# Side-chain substitutions in a minibinder against a Halosimplex SRPBCC family protein

Target, an SRPBCC family protein from Halosimplex (possibly a single domain): MRAAISRVVHASPETVAERLTPRAVVEAEGRFAVKDVSVEGDRTVVTAWPSGHPFATRFAFEDRPDGFAYWRLSEARPFVTAETTVTLVPEGDGERTRVEVASEVETAVPLPLVERAAARRRRRDIERLVARLDEIVH

Starting binder, 63 residues: MSSSEKDGRLRRLIRRFIAIMRRSPPTPETREEMAEIIRAIARISPDGIEYLLDVVDDYDFDA

This is the structural model for those sequences.
């Protein structure tokens, strides 16, 4: 299932790209506290602690031509996966940016109620990110 | 049903769901049992399935 939200911000794509860091993204989604950010080859890896859980979670970030993509790293078969793409689209004379956030959400057990709940939860995560864009870029 | 009774029942349903997931790959029978648990969770709480997802997100089913 897909969860997608976009918003226009009053900052250039260059400014948004500089300010919308992997740390800022993970913090803005609001389910994790960031503990570490490291560069591993052509990836940036964010280590974070979920609220209410004793386990660290890791996220990989990779550049894309017009933005970046990120997903949770897992060595086991996770129950829910989501690959998220952030695309920065210039608007006006480059003084504004449409930030497009899209997640493809999958579950290990494809039951309709589970899939819908996973997509709803992911949409709220993205809504929290999008709601904080002005704070992040200014 | 009281808030405390709902929480207890919800936790028991989640533990049953996880136990099914640990024992075997999905079969028609286990898929039906999981579907029944999902429906029961949804009846107890509007947020119950999302709570289940939070609990199982990092669960290692290969350990």
């Amino acid at each position: 299932m897909r969860a997608a939200i976009s918003r226009v911000v009053h900052a250039s794509p260059e400014t948004v790209a500089e300010r919308l860091t992997p740390r800022a993204v993970v913090e803005a989604e609001g389910r994790f506290a960031v503990k570490d950010v490291s560069v591993e080859g052509d990836r940036t890896v964010v280590t974070a602690w979920p609220s209410g859980h004793p386990f660290a979670t890791r996220f990989a970030f990779e550049d894309r031509p017009d933005g970046f993509a990120y997903w949770r790293l897992s060595e086991a078969r996770p129950f829910v996966t989501a690959e998220t793409t952030v695309t920065l689209v210039p608007e006006g004379d480059g003084e504004r940016t449409r930030v497009e956030v899209a997640s493809e959400v999958e579950t290990a057990v494809p039951l309709p109620l589970v899939e819908r709940a996973a997509a709803r939860r992911r949409r709220r995560d993205i809504e929290r990110l999008v709601a904080r864009l002005d704070e992040i870029v200014h | 049903m009281s808030s405390s009774e709902k929480d207890g029942r919800l936790r028991r349903l989640i533990r049953r769901f996880i136990a099914i997931m640990r024992r075997s790959p999905p079969t028609p029978e286990t898929r039906e049992e999981m579907a029944e648990i999902i429906r029961a969770i949804a009846r107890i709480s509007p947020d119950g399935i999302e709570y289940l997802l939070d609990v199982v997100d990092d669960y290692d089913f290969d350990a």

The target site combines a helical stretch (Leu113, Val114, Ala117, Ala118, Arg121, Arg124), strand residues Arg72 and Val80, and loops carrying Phe55, Pro78, Phe79 and Val109 to Leu111. The binder approaches it with three helices. All structures and outcomes here are model predictions, untested by experiment. Substitutions are always in the binder, and each variant is built on and compared with the current lead, initially the starting design.

## 1. Positions 53 and 57

Changing leucine 53 and aspartate 57 to asparagine makes predicted binding far weaker. In the lead, these third-helix residues play different roles: Leu53 rests against target Phe79, Ala117, Ala118 and Arg121, while Asp57 forms salt bridges with target Arg31 and Arg121. The variant cannot be placed reliably, and either loss could be responsible.

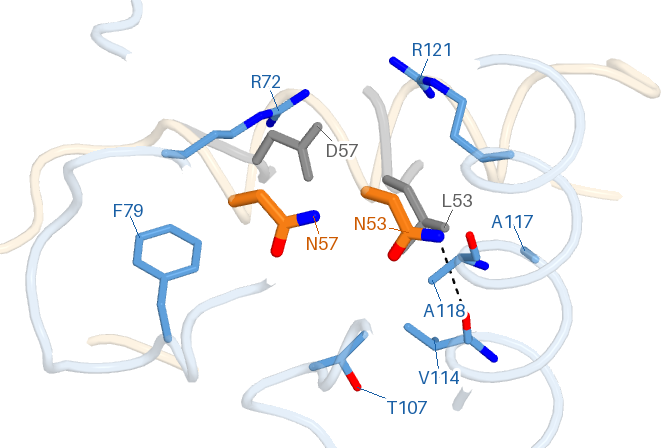
Asparagines 53 and 57 near target Phe79 and Arg121, with old side chains gray, new ones orange and target residues blue. Throughout, dashed lines are the polar contacts of just the one model drawn; only those that persist from model to model count as bonds in the text.

## 2. Positions 17 and 21

Phenylalanine 17 to tyrosine, with methionine 21 to leucine, ranks far lower. Both original first-helix residues contact target Phe79, and the variant has no dependable binding orientation. An added hydroxyl or a branched chain may fit poorly around that ring.

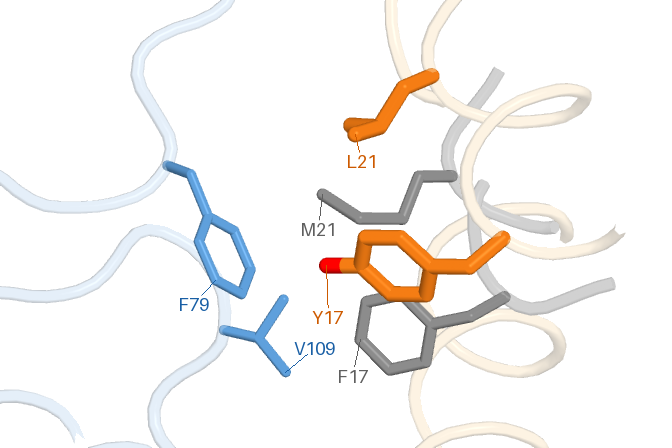
Tyrosine 17 and leucine 21 with target Phe79 and Val109.

## 3. Positions 54 and 55

Aspartate 54 to glutamate and valine 55 to alanine leave the ranking essentially unchanged, and the lead stays. The salt bridge from binder Asp54 to target Arg121 fades to a glancing contact, while binder Asp62 gains a hydrogen bond to the target Arg77 backbone, possibly compensating. Binder position 55 has no persistent contact either way.

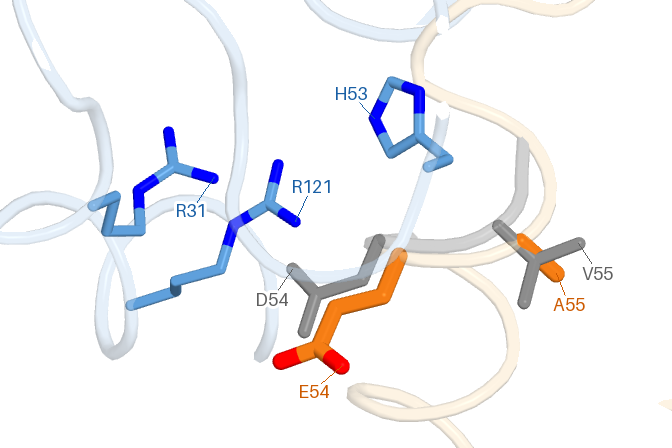
Glutamate 54 and alanine 55 with target Arg31, His53 and Arg121.

## 4. Positions 38 and 57

Replacing isoleucine 38 and aspartate 57 with lysine is computed to be highly unfavorable. No trustworthy complex emerges. Ile38, in the second helix, had covered target Leu113 and Val114. Charge there, or repulsion between Lys57 and the target's arginines, could explain the result.

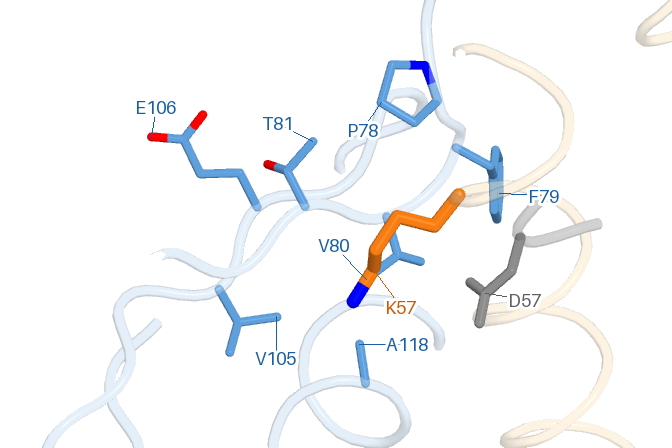
Lysine 57 near target Phe79 and Val80, with the variant overlaid on the earlier design's pose.

## 5. Positions 54 and 57

With aspartates 54 and 57 both changed to leucine, predicted binding is much weaker. The binder's placement becomes uncertain. Both carboxylates had paired with target Arg121, so removing them together plausibly leaves that charge poorly satisfied.

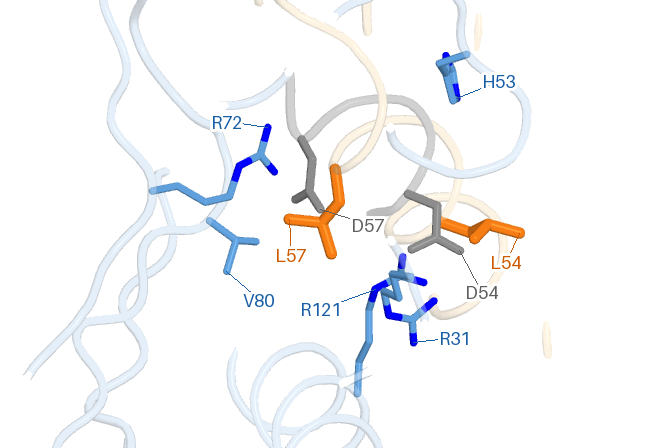
Leucines 54 and 57 with target Arg31, Arg72 and Arg121.

## 6. Positions 39, 57 and 58

Arginine 39 to glutamate, aspartate 57 to glutamine and aspartate 58 to tyrosine together give stronger predicted binding and become the current lead. Gln57 replaces its predecessor's salt bridges with a hydrogen bond to target Arg121. Tyr58 trades a salt bridge with target Arg72 for packing against target Pro50 and His53, and Glu39 grazes target Leu113. The added aromatic surface may help, but no substitution is isolated.

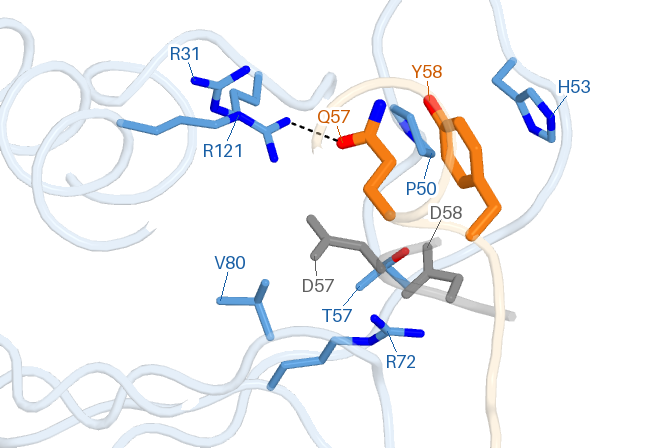
Glutamine 57 and tyrosine 58 with target Pro50, His53, Arg72 and Arg121.

## 7. Positions 26, 49 and 61

The variant carrying proline 26 to aspartate, isoleucine 49 to valine and phenylalanine 61 to tyrosine ranks lower. The shorter Val49 keeps target Ala117 but loses Leu113 and Val114. Tyr61 leaves target Phe79 and the Arg77 backbone for Thr57 and Arg72, while loop position 26 remains peripheral. Reduced nonpolar coverage is a plausible cause.

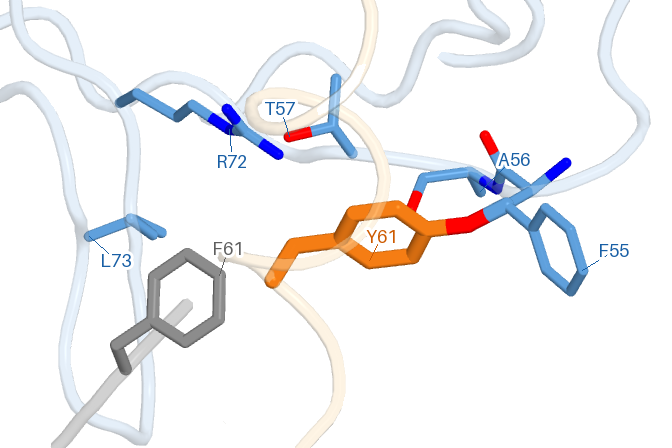
Tyrosine 61 near target Thr57 and Arg72, with the old binder overlaid on the new pose.

## 8. Positions 53 and 56

Predicted binding is far weaker with leucine 53 to glutamate and valine 56 to asparagine. Both original residues lie against target Phe79, and the variant finds no reliable orientation. Burying polar groups here probably costs more than any attraction to nearby target Arg121 repays.

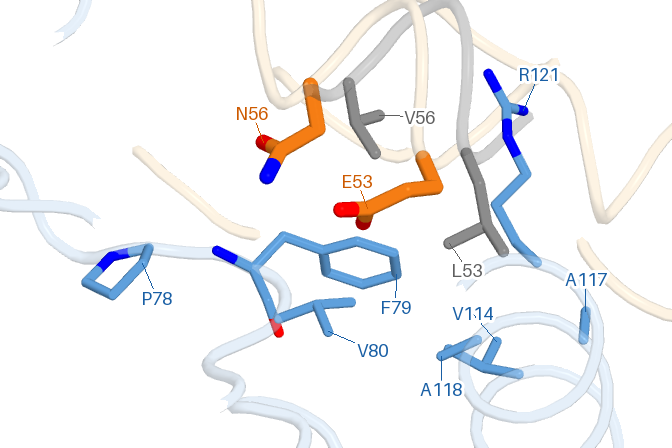
Glutamate 53 and asparagine 56 with target Phe79, Ala117, Ala118 and Arg121.

## 9. Positions 31 and 49

Arginine 31 to leucine, with isoleucine 49 to tyrosine, is computed to be strongly unfavorable. Tyr49 hydrogen-bonds to the target Leu113 backbone but loses target Val114, and binder Leu53 loses target Ala118. The larger ring may disturb helix packing. Leu31 only brushes target Ala108, whereas the arginine had brushed Pro110 and Leu111.

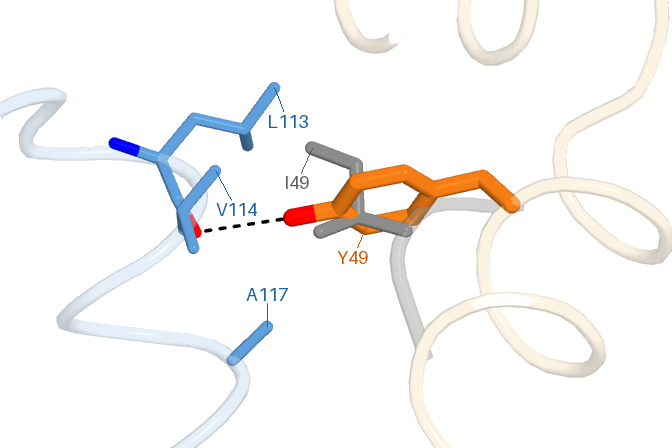
Tyrosine 49 with target Leu113, Val114 and Ala117.

## 10. Positions 31, 58 and 62

Arginine 31 to glutamine, tyrosine 58 to histidine and aspartate 62 to serine rank about level with the lead, which is retained. His58 preserves the contacts with target Pro50 and His53, suggesting that either ring serves. Gln31 settles against target Pro110, and Ser62 gives up a marginal contact with target Arg77.

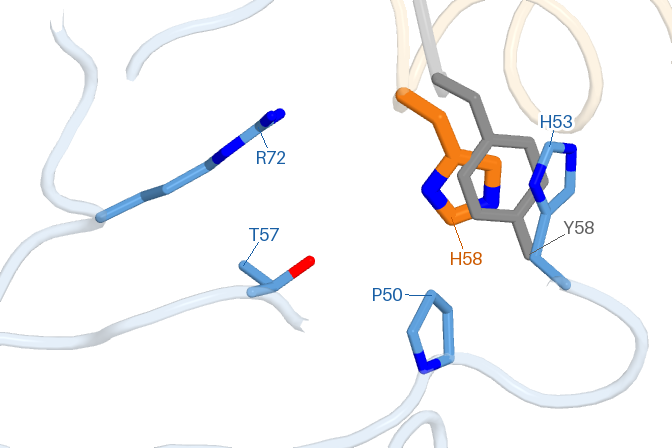
Histidine 58 with target Pro50, His53, Thr57 and Arg72.

## 11. Positions 53 and 62

Changing leucine 53 to aspartate and aspartate 62 to glutamine ranks far lower. The complex is no longer modelled with confidence. Since Asp62 only skimmed target Arg77, the likelier cause is a carboxylate facing target Phe79, Ala117 and Ala118.

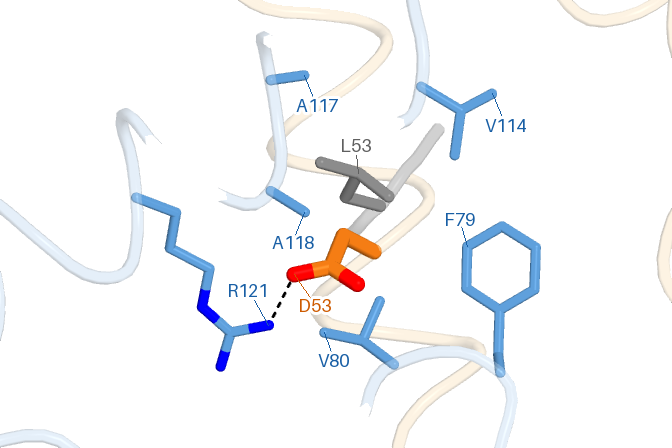
Aspartate 53 with target Phe79, Ala117, Ala118 and Arg121.

## 12. Positions 38 and 60

Isoleucine 38 to leucine and aspartate 60 to serine make predicted binding much weaker. Leu38 retains target Leu113 and Val114 and adds Leu111, although binder Ile49 loses target Leu113. Ser60 forfeits a salt bridge with target Arg72 and its packing against target Ala76, which may be the greater loss.

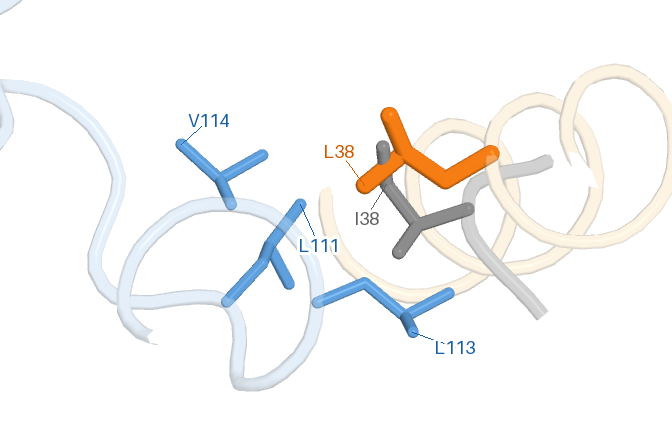
Leucine 38 with target Leu111, Leu113 and Val114.

## 13. Positions 53, 57 and 59

Leucine 53 to isoleucine, glutamine 57 to leucine and tyrosine 59 to glycine are computed to be unfavorable. The binder shifts: Ile53 loses target Phe79 and Arg121, and binder Ile49 loses target Leu113 and Ala117. Leu57 exchanges the hydrogen bond to target Arg121 for nonpolar packing, and both it and Gly59 make backbone hydrogen bonds to target Arg72. These new contacts apparently do not offset the losses.

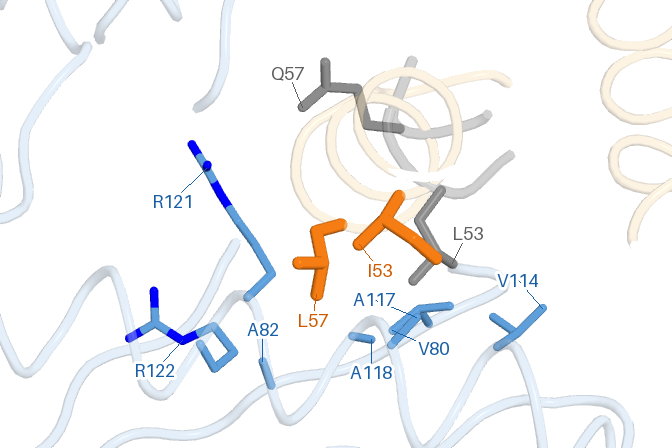
Isoleucine 53 and leucine 57 with target Val80, Val114, Ala118 and Arg121.

## 14. Positions 38 and 62

Predicted binding is stronger with isoleucine 38 and aspartate 62 both changed to asparagine, and this variant takes the lead. Asn38 keeps target Leu113 but loses Val114, while Asn62 moves from the edge of target Arg77 to that of Phe55. Binder Phe17 and Met34 gain target Leu111, although binder Leu53 loses target Phe79. This repacking may contribute, but the substituted residues' own contacts do not explain the gain.

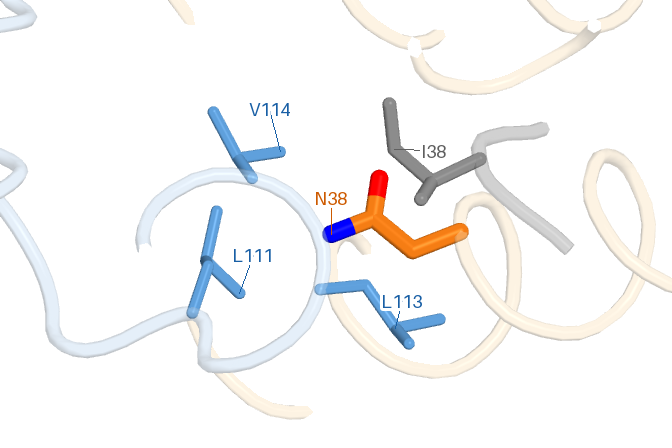
Asparagine 38 with target Leu111, Leu113 and Val114.

## 15. Positions 31, 34 and 50

Combining arginine 31 to tryptophan, methionine 34 to phenylalanine and glutamate 50 to arginine ranks lower. Trp31 lacks the lead's hydrogen bond to the target Pro110 backbone, and Phe34 exchanges target Phe79 for Val109. Arg50 loses salt bridges with target Arg120 and Arg121 and probably introduces repulsion.

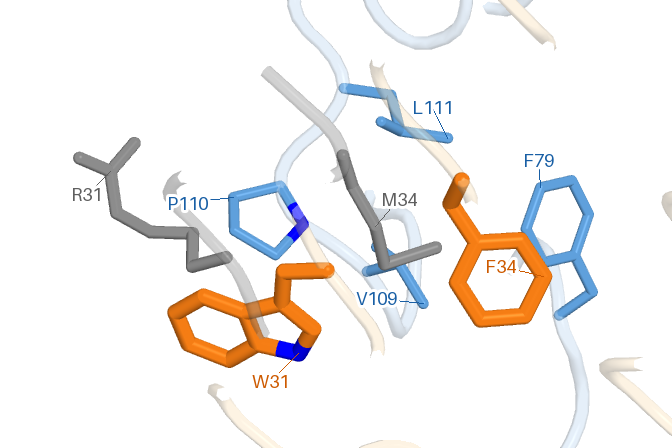
Tryptophan 31 and phenylalanine 34 with target Phe79, Val109, Pro110 and Leu111.

## 16. Positions 4 and 35

Serine 4 to alanine, with alanine 35 to isoleucine, is computed to be favorable and is carried forward. Position 4 stays off the interface, and Ile35, like the alanine, only grazes target Leu111. Elsewhere, binder Phe61 gains target Leu73, Ser74 and Pro78. The benefit may be indirect, perhaps through the binder's own helix stability or packing.

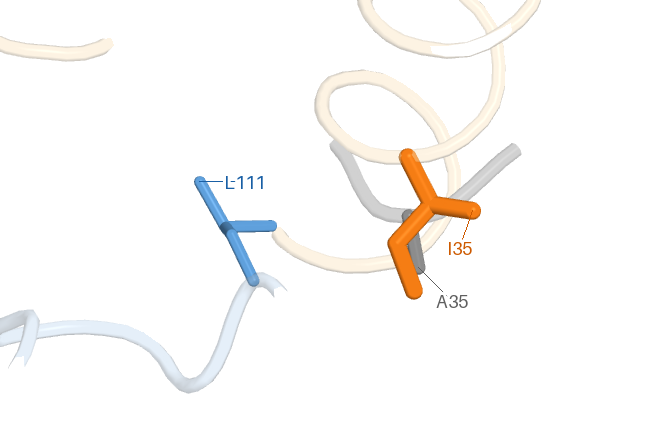
Isoleucine 35 beside target Leu111.

## 17. Positions 32 and 61

Glutamate 32 to arginine and phenylalanine 61 to proline give far weaker predicted binding. Position 32 has no lasting target contact in either form. Pro61 abandons the ring's contacts with target Arg72, Leu73, Ser74 and Pro78, and binder Asp60 loses its hydrogen bond to the target Val80 backbone. Proline probably both removes packing surface and distorts the helix end.

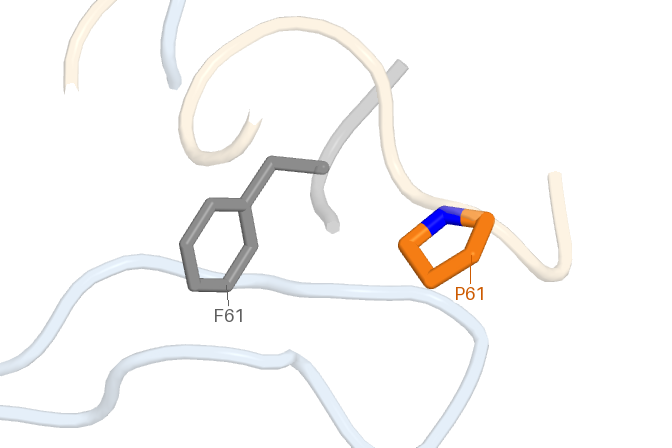
Proline 61, with the old binder overlaid on the new pose and no target residue near enough to draw.

## 18. Positions 21 and 31

The ranking is much lower for methionine 21 to tyrosine with arginine 31 to leucine. Tyr21 keeps target Phe79 and adds Arg77, Ala108 and Val109, but binder Met34 loses target Phe79, suggesting crowding. Leu31 contacts target Pro110 and Leu111 without the arginine's hydrogen bond to the Pro110 backbone.

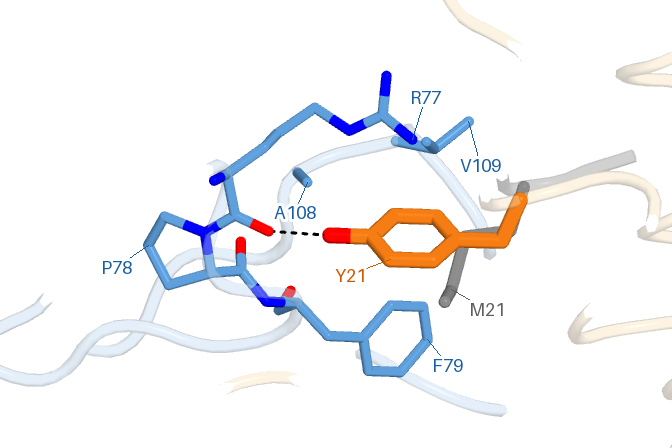
Tyrosine 21 with target Arg77, Phe79, Ala108 and Val109.

## 19. Positions 17 and 60

Phenylalanine 17 to tryptophan, with aspartate 60 to glutamate, is computed to be highly unfavorable. Trp17 keeps target Phe79 and Leu111, while Glu60 gains a salt bridge with target Arg72 but loses the hydrogen bond to the Val80 backbone. Binder Met34 and Phe61 also shed contacts, so either larger side chain may be displacing its neighbors.

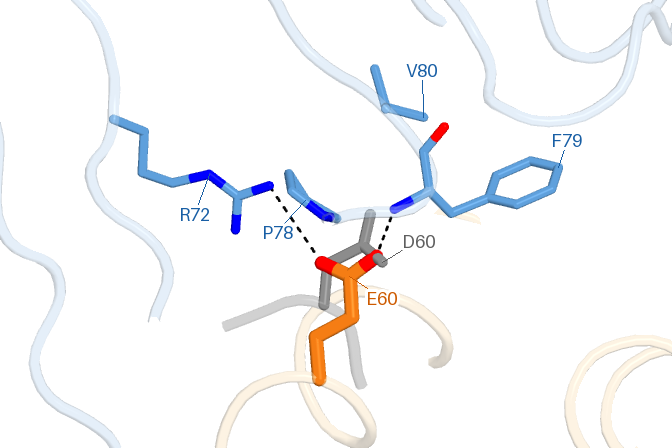
Glutamate 60 with target Arg72, Pro78, Phe79 and Val80.

## Final design and what the target favors

Variant 16 is the best design, ranking far above the start with a confidently predicted interface. It carries Ala4, Ile35, Asn38, Glu39, Gln57, Tyr58 and Asn62.

Final binder: MSSAEKDGRLRRLIRRFIAIMRRSPPTPETREEMIEINEAIARISPDGIEYLLDVVQYYDFNA

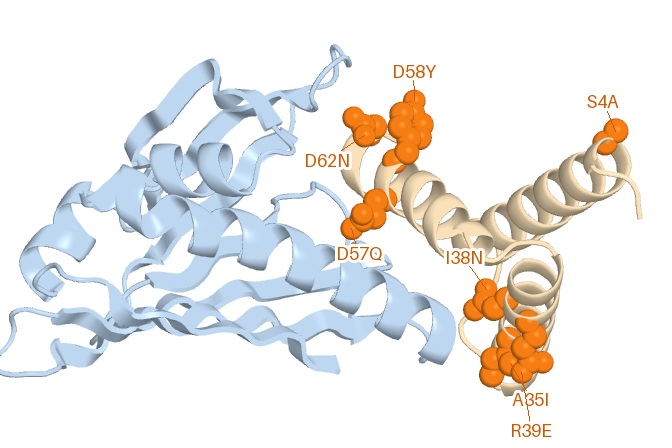
The final complex, with the target pale blue, the binder pale orange and side chains differing from the start as orange spheres.

Because substitutions were always combined, preferences at single positions are inferences. The predictions favor a closely fitted nonpolar core: binder Phe17, Met21, Met34 and Val56 around target Phe79, with binder Ile49 and Leu53 along the target helix from Leu113 to Arg121. Binder Phe61 supplies a ring against target Leu73, Ser74 and Pro78, and position 58 accepts tyrosine or histidine.

Around this core, the predictions favor acidic or hydrogen-bonding partners for target Arg121, provided by binder Glu50, Asp54 and Gln57. Binder Asp60 suits the backbone of target Phe79 and Val80, and binder Arg31 that of target Pro110. Position 38 accommodates a neutral polar residue.

The predictions argue against polar or charged residues at binder position 53, positive charge facing the target's arginines, larger side chains at 17 and 21, resizing Ile49 or Asp60, and proline at 61. Additional contacts are not expected to help when they come at the expense of this fit.